Designing a minibinder for a Corynebacterium Mrr domain protein

The starting design is an 84-residue helical minibinder that rests its first and third helices against the target, a type IV restriction endonuclease Mrr domain-containing protein from Corynebacterium. All structures and changes in binding described here are computed, and none is measured.

Target sequence: MKQRLLEMHQADNPQQRGRDFEDLIYDLFDLHDLNPERPYNLPGEQIDGFVQIDGFGFIVEVKWERERSGRDIADIFRAKIERRSRVTQGLLITQAGIASTTLDTYSVQSPFMVVTGMEIYSVLDGRTDLRRMLETKKDHLSQTGSCFYDYLKQH

Starting binder sequence: SEEKKRIIREKLKKLKDDRLFDHELTFALLDGDSSVIDEYKSIVSSFSGSSSSSSLSKSSIIKVILKFDEEFDKKEKELKALLQ

In silico complex, binder last:
């Protein structure tokens, strides 16, 4: 799976690359027995992806943009989360990472947590345990309200 | 031998920090950030001493990433064995 992620950088079609990255994320979650629910479309409705981490529900958003995920992406995702149960949180997986100004905006009371492409690469390379990383990020979100715990710098 | 173990743990931490730095640089270049080109070329040159790895094609950068991982994994395994 590691080489599969690296080769996506060579893709000519950004929309297909985004779909391929999302498929890789869900394949990774399945491999680690997280039992995710993949997103799907119904007539006039889009059903979000979903995963439970430590028994807590997370709506999943997977992004691969040329630029780091900015305020617009984060604000749209927050609105999506707010339409769900008040106990539902978000998991934003963003290949390019999150912009520093957006990180500052979501440094308190964030309804979502962030995983970066480099963190996913570290998992695929066998250096980071996916479940432990997600649990650690969840605990940090709960304790601080900040959207981003930099797992690679801390571990 | 507690002093030796302390030195080895310090080397493992440095190795982890070096890997993270190299990944940040190579992934930034792979994502199209041309501002890191000179630093990337310096790292590749000091690592291999060859111009063949200094190509800026995405396939060449991917090969560099995989080779760095292989070398970092080897060094990490050697250092961890000394802690046994």
């Amino acid at each position: 799976m590691k080489q599969r992620l690296l080769e996506m950088h060579q893709a000519d079609n950004p929309q297909q690359r985004g779909r391929d990255f999302e498929d890789l994320i869900y394949d990774l979650f399945d491999l680690h027995d997280l039992n995710p629910e993949r997103p799907y479309n119904l007539p006039g409705e889009q059903i979000d992806g979903f995963v439970q981490i430590d028994g807590f529900g997370f709506i999943v958003e997977v992004k691969w943009e040329r630029e780091r995920s900015g305020r617009d992406i984060a604000d749209i995702f927050r609105a999506k989360i707010e339409r769900r149960s008040r106990v539902t949180q978000g998991l934003l997986i963003t290949q390019a990472g999150i912009a520093s100004t957006t990180l500052d905006t979501y440094s308190v009371q964030s309804p979502f947590m962030v995983v970066t492409g480099m963190e996913i690469y570290s998992v695929l390379d066998g250096r980071t345990d996916l479940r432990r990383m997600l649990e650690t990020k969840k605990d940090h979100l709960s304790q601080t309200g900040s959207c981003f715990y930099d797992y690679l710098k801390q571990h | 031998s507690e002093e030796k173990k302390r030195i080895i743990r310090e080397k493992l931490k440095k190795l982890k920090d070096d890997r993270l730095f190299d990944h940040e640089l190579t992934f930034a270049l792979l994502d199209g950030d041309s501002s890191v080109i000179d630093e990337y070329k310096s790292i590749v040159s000091s690592f291999s001493g060859s111009s063949s790895s200094s190509s800026l094609s995405k396939s060449s950068i991917i090969k560099v990433i995989l080779k760095f991982d292989e070398e970092f994994d080897k060094k990490e395994k050697e250092l961890k064995a000394l802690l046994q």

On binder helix 1, F27 lies among target L6, H9, M118 and Y121. Around it, binder H23 meets target Y121, E24 meets M118, L30 and D31 meet H9, and L20 meets L152 and K153. On helix 3, binder I62, I65 and L66 cover target L6, while binder D69 forms a salt bridge with target K2 and a hydrogen bond with target Y121. Each mutant below is made from, and compared with, the best design so far, called the working design.

Mutant 1. Does D22S gain or lose affinity for the target relative to the starting design? Result: It is predicted to gain a great deal. Binder position 22, on helix 1, has no lasting contact with the target as either aspartate or serine, and the differences appear elsewhere. Binder L66 now touches target Q3 and binder E76 forms a salt bridge with target R127, while binder K16 and L20 stop resting against target H155 and K153, respectively. Removing the charge may let the helices settle differently, but no contact at position 22 explains the gain. D22S enters the working design.

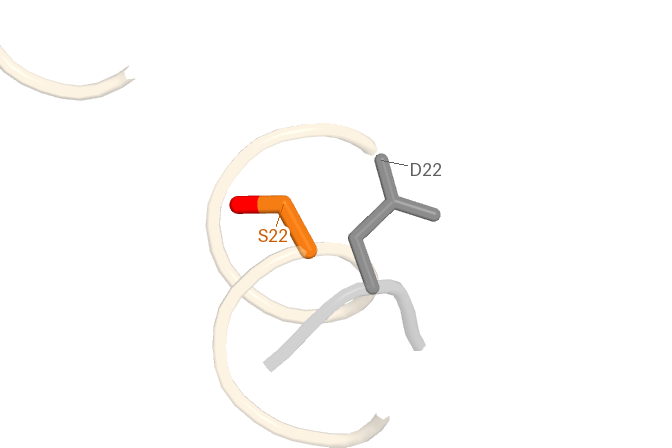
D22S, with the old side chain in gray and the new one in orange; target residues are blue in these close-ups, but none is near enough to appear here. Dashes in these pictures mark polar contacts in a single prediction; the discussion ignores those that don't recur across predictions.

Mutant 2. Would S34K strengthen how the binder grips the target? Result: No, predicted binding stays roughly where it was. Position 34 is on binder helix 2, and neither the short serine nor the long, positive lysine holds on to the target. The added charge apparently has no partner to reach. The working design keeps S34.

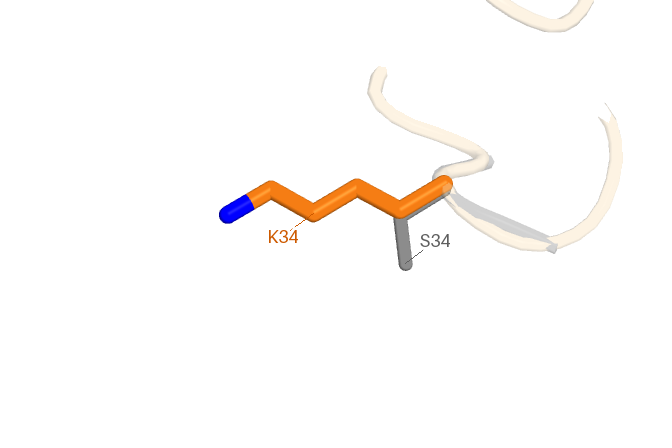
S34K, with no target residue close enough to draw.

Mutant 3. Do E24M and I62K together make the binder–target association less stable? Result: Yes, the modelled association becomes far less stable. In the working design, binder E24 lies against target M118, and binder I62 against target L6 and Q10. The mutant has no reliable bound structure, so its contacts cannot be read. Putting a charged lysine against a leucine is a plausible cause, but the methionine arrives with it and may share the blame. Neither replacement is kept.

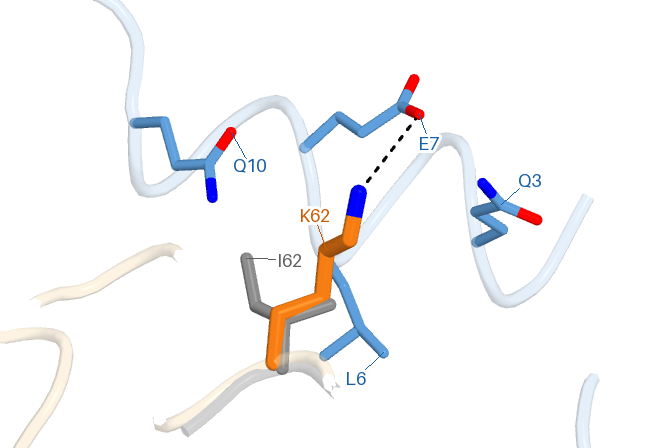
I62K, shown with target Q3, L6, E7 and Q10.

Mutant 4. Is the R19K mutant a better binder, a worse binder, or equivalent? Result: A worse binder, by prediction. In the working design, R19 on binder helix 1 forms a salt bridge with target D125 and leans against target R127 despite their like charges. Lysine keeps the salt bridge and the nearby positive charge, but loses the close contact with R127. Arginine's flat guanidinium group can stack against another arginine, which may be what lysine lacks here. R19 stays.

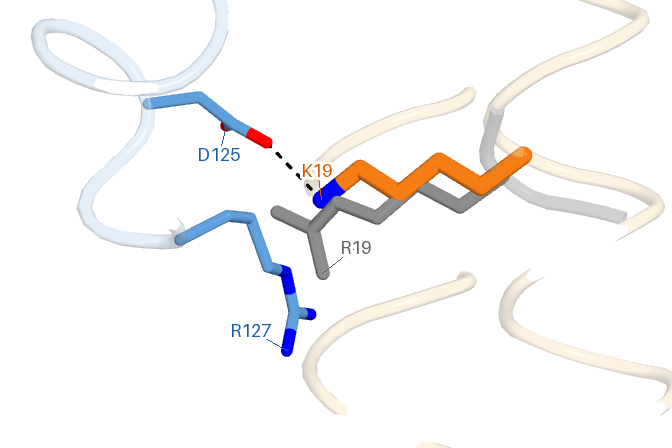
R19K, shown with target D125 and R127.

Mutant 5. With F27I and S59D, is binding to the target tightened or loosened? Result: Loosened, by the look of the model. The ring of binder F27 spans target L6, H9, M118 and Y121, whereas the smaller isoleucine reaches only M118. Position 59, on binder helix 3, just grazes target Q10 as either serine or aspartate. Binder D31 gains a hydrogen bond to target H9, evidently too little to compensate. The lost ring contacts are the likelier cause, though this pair does not isolate them. Both replacements are dropped.

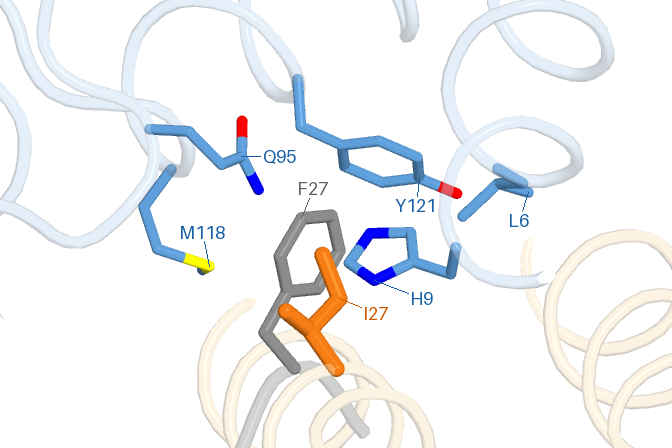
F27I, shown with target L6, H9, Q95, M118 and Y121.

Mutant 6. Does the combination of R19V and E24Q gain or lose affinity? Result: Neither; computed affinity is about the same. Binder V19 gives up the salt bridge to target D125, but still touches target R127 and brings no like charge near it. Binder Q24 lies against target M118 as the glutamate does. Elsewhere, binder D69 comes into contact with target D125, and binder K16 loses a hydrogen bond to the backbone of target H155. Losses and gains may cancel, and the salt bridge from position 19 seems dispensable in this setting. The working design is unchanged.

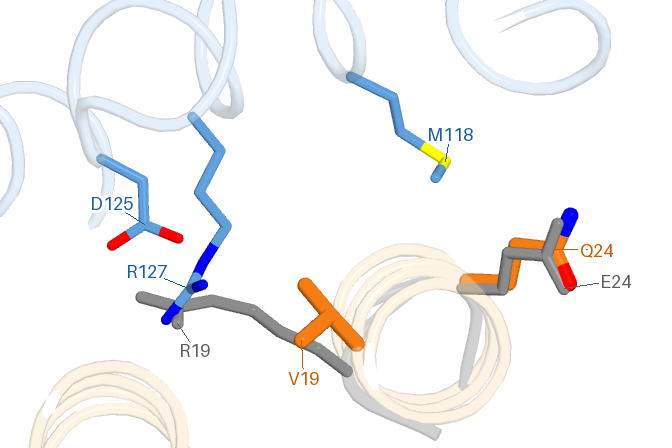
R19V and E24Q, shown with target M118, D125 and R127.

Mutant 7. Would I62N strengthen the binder's hold on the target? Result: No, it is expected to weaken the grip. Binder I62 covers target L6 and Q10. Asparagine still touches L6 and adds a hydrogen bond to its backbone, but leaves Q10. Binder K58 also moves against target H9, while binder L66 loses target Q3. A polar amide must shed water to enter an interface, and the new hydrogen bond probably does not repay that cost and the lost nonpolar contact. I62 is retained.

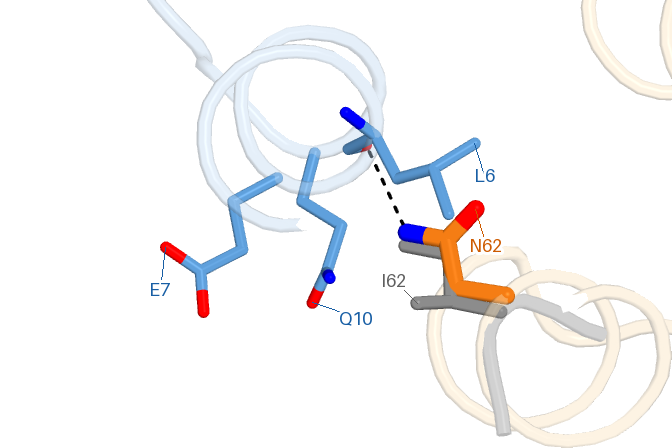
I62N, shown with target L6, E7 and Q10.

Mutant 8. Does F27L make the association less stable? Result: Yes, it is predicted to become much less stable. Like isoleucine in mutant 5, leucine at binder position 27 keeps target M118 and loses L6, H9 and Y121. This time the replacement stands alone, so the loss belongs to this position. Hydrophobic character is evidently not enough, and the site seems to need the reach and flat face of the ring. F27 stays.

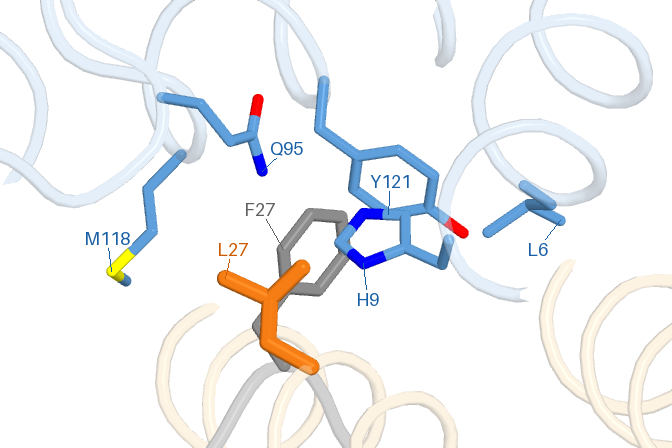
F27L, shown with target L6, H9, Q95, M118 and Y121.

Mutant 9. Do D31N and I43F make a better binder, a worse binder, or an equivalent one? Result: A better binder, according to the prediction. In the working design, D31 on binder helix 1 only brushes target H9 and Q95. Asparagine, which is neutral and can donate as well as accept hydrogen bonds, forms one with Q95, a loop residue. Binder K58 also settles against target H9. Position 43, on binder helix 2, makes no steady contact before or after. The new hydrogen bond is an appealing explanation, but F43 could act through the binder's fold, so neither replacement earns sole credit. Both join D22S in the working design.

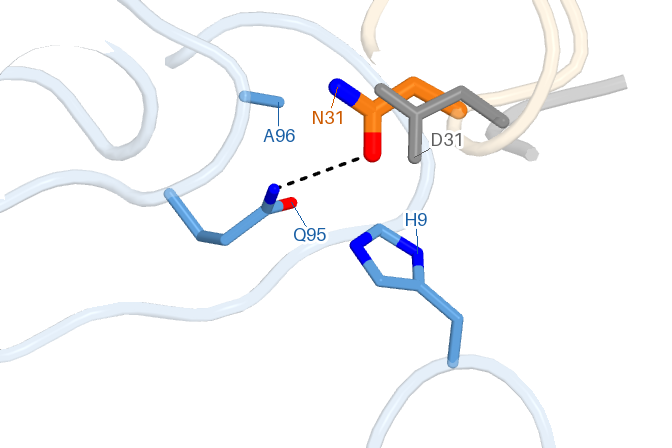
D31N, shown with target H9, Q95 and A96.

Mutant 10. With E24Q alone, is binding tightened or loosened? Result: Seemingly neither, in the model. Glutamate and glutamine are similar in size, and both rest against target M118. This contact appears to depend little on the negative charge, in keeping with mutant 6. The working design keeps E24.

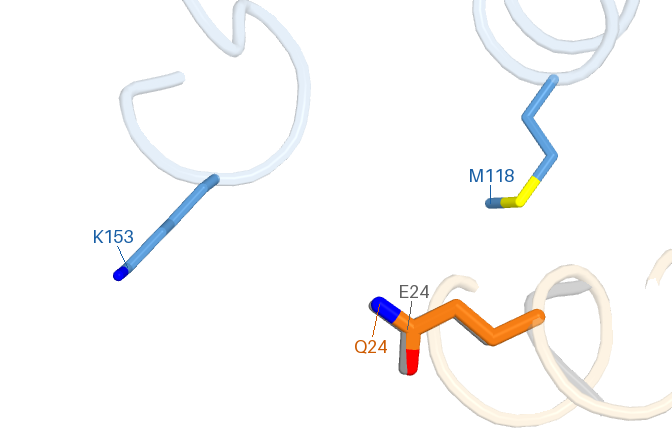
E24Q, shown with target M118 and K153.

Mutant 11. Does K77R gain or lose affinity for the target? Result: Neither; predicted affinity is conserved. This replacement on binder helix 3 trades one positive side chain for another, and neither makes a persistent contact with the target. It is not carried forward.

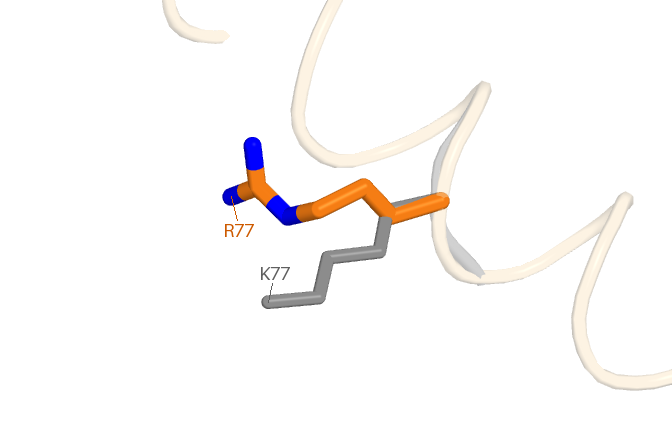
K77R, with no target residue near enough to show.

Mutant 12. Would S22N strengthen how the binder grips the target? Result: No, modelled binding hardly moves. Asparagine, like serine, stays clear of the target at binder position 22. Both neutral residues do about equally well, which suggests that mutant 1 owes more to losing aspartate than to anything special about serine. S22 stays.

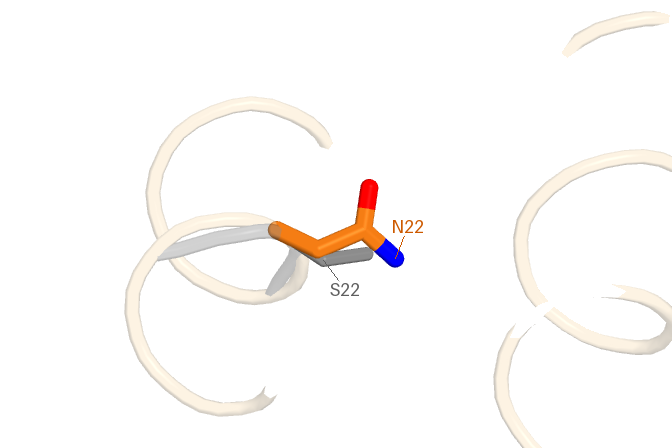
S22N, with no target residue within drawing range.

Mutant 13. Do F21K and K77R make the association less stable? Result: No, computed stability is about the same. Swapping an aromatic ring for a charged chain is a drastic change, but position 21 on binder helix 1 does not engage the target in either form. Nor does position 77, where arginine alone also makes little difference. Neither replacement is adopted.

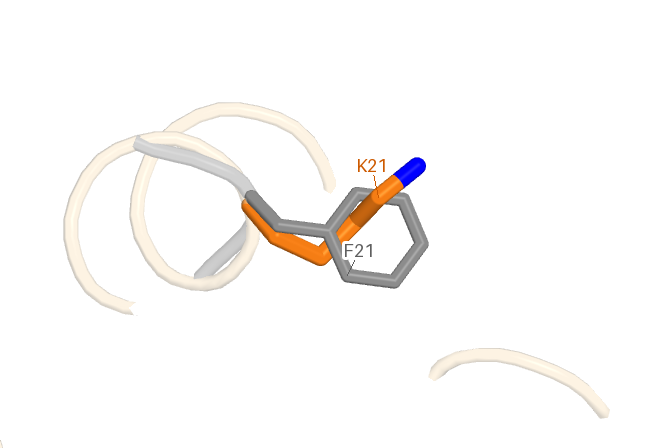
F21K, with no target residue close enough to appear.

Mutant 14. Is the mutant with L20S and E76D better, worse, or equivalent? Result: It is predicted to be a worse binder. Binder L20 makes a hydrophobic contact with target L152 that the small, polar serine does not. Binder D76 preserves the salt bridge to target R127 despite being shorter than glutamate. However, the positive binder K80 now sits near R127, and binder L66 loses contact with target K2. Both lost packing and added repulsion could contribute, and the two replacements cannot be separated. L20 and E76 remain.

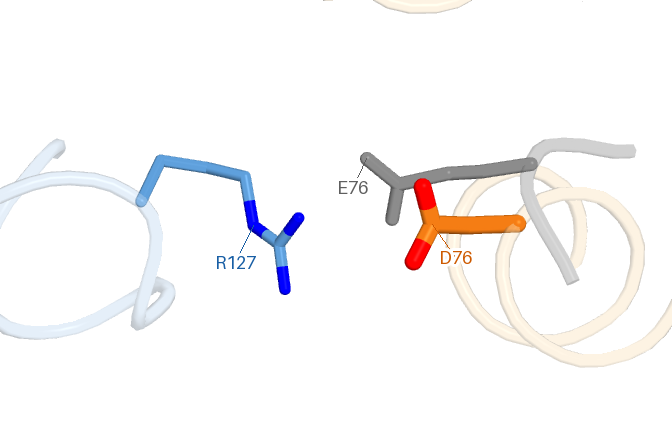
E76D, shown with target R127.

Mutant 15. With F27K, is binding tightened or loosened? Result: Greatly loosened, by the look of the prediction. In the current working design, binder F27 nestles against target L6, M118 and Y121. With lysine, no trustworthy bound arrangement emerges. A flexible, charged side chain is probably a poor match for this largely nonpolar patch. The replacement is discarded.

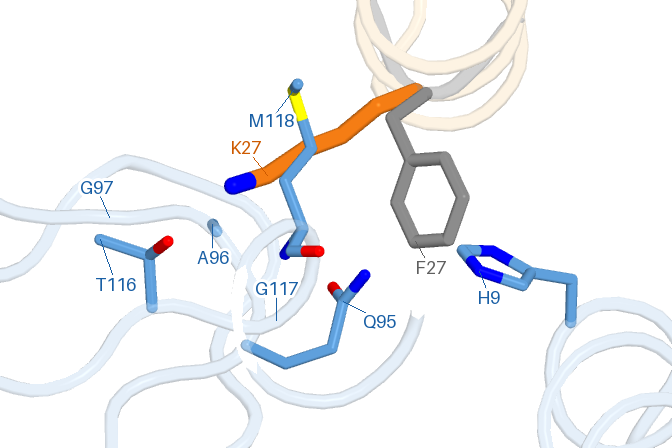
F27K laid onto the working design's pose, with nearby target residues including H9, Q95, G117 and M118.

Mutant 16. Does the combination of R19K and F27Y gain or lose affinity? Result: It is predicted to lose a great deal. Binder K19 keeps the salt bridge to target D125 and this time also touches target R127, so the explanation offered for mutant 4 remains tentative. Binder Y27 keeps target M118 and Y121, but exchanges L6 for G117, and binder L66 loses target K2. The added hydroxyl may push the ring out of its preferred seat. Because R19K is unfavorable on its own in mutant 4, tyrosine cannot be assigned the whole loss. Neither replacement is kept.

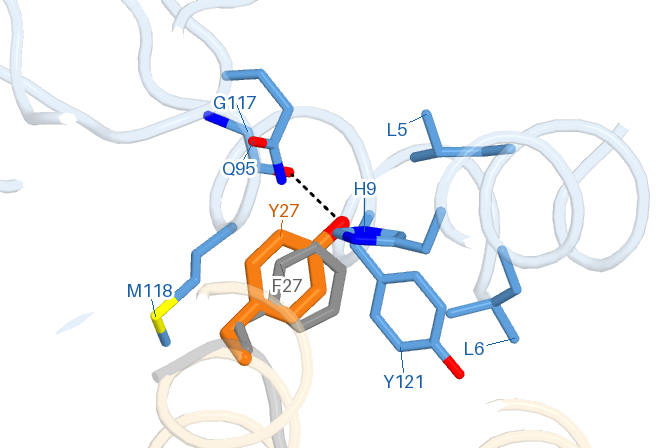
F27Y, shown with nearby target residues including L6, G117, M118 and Y121.

The best design overall is mutant 9, which carries D22S, D31N and I43F. It is predicted to bind far better than the starting design, and its interface is modelled with confidence.

Final binder sequence: SEEKKRIIREKLKKLKDDRLFSHELTFALLNGDSSVIDEYKSFVSSFSGSSSSSSLSKSSIIKVILKFDEEFDKKEKELKALLQ

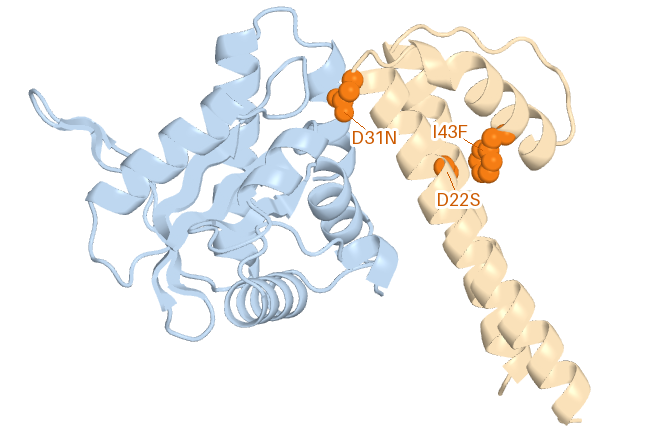
The final complex, with the target in pale blue, the binder in pale orange and the side chains that differ from the start as orange spheres.

What does this target want from a binder? The predictions favor nonpolar cover for target L6, M118 and Y121. Phenylalanine at binder position 27 supplies it, and every mutant with another residue there fares worse. Binder I62, I65 and L66 complete the cover over L6, and the polar or charged residues tried at position 62 come with losses. Leucine at binder position 20, against target L152, also looks worth keeping.

Around this patch, the favored design pairs binder N31 with target Q95, D69 with K2 and Y121, and E76 with R127. At binder position 19, the predictions prefer arginine to lysine, although valine is tolerated alongside E24Q. They favor a neutral serine or asparagine over aspartate at position 22, accept glutamate or glutamine at 24, and are indifferent to the replacements tried at 21, 34 and 77. Above all, they argue against shrinking the ring at position 27, placing charge on the nonpolar patch, or trading hydrophobic contact there for a hydrogen bond.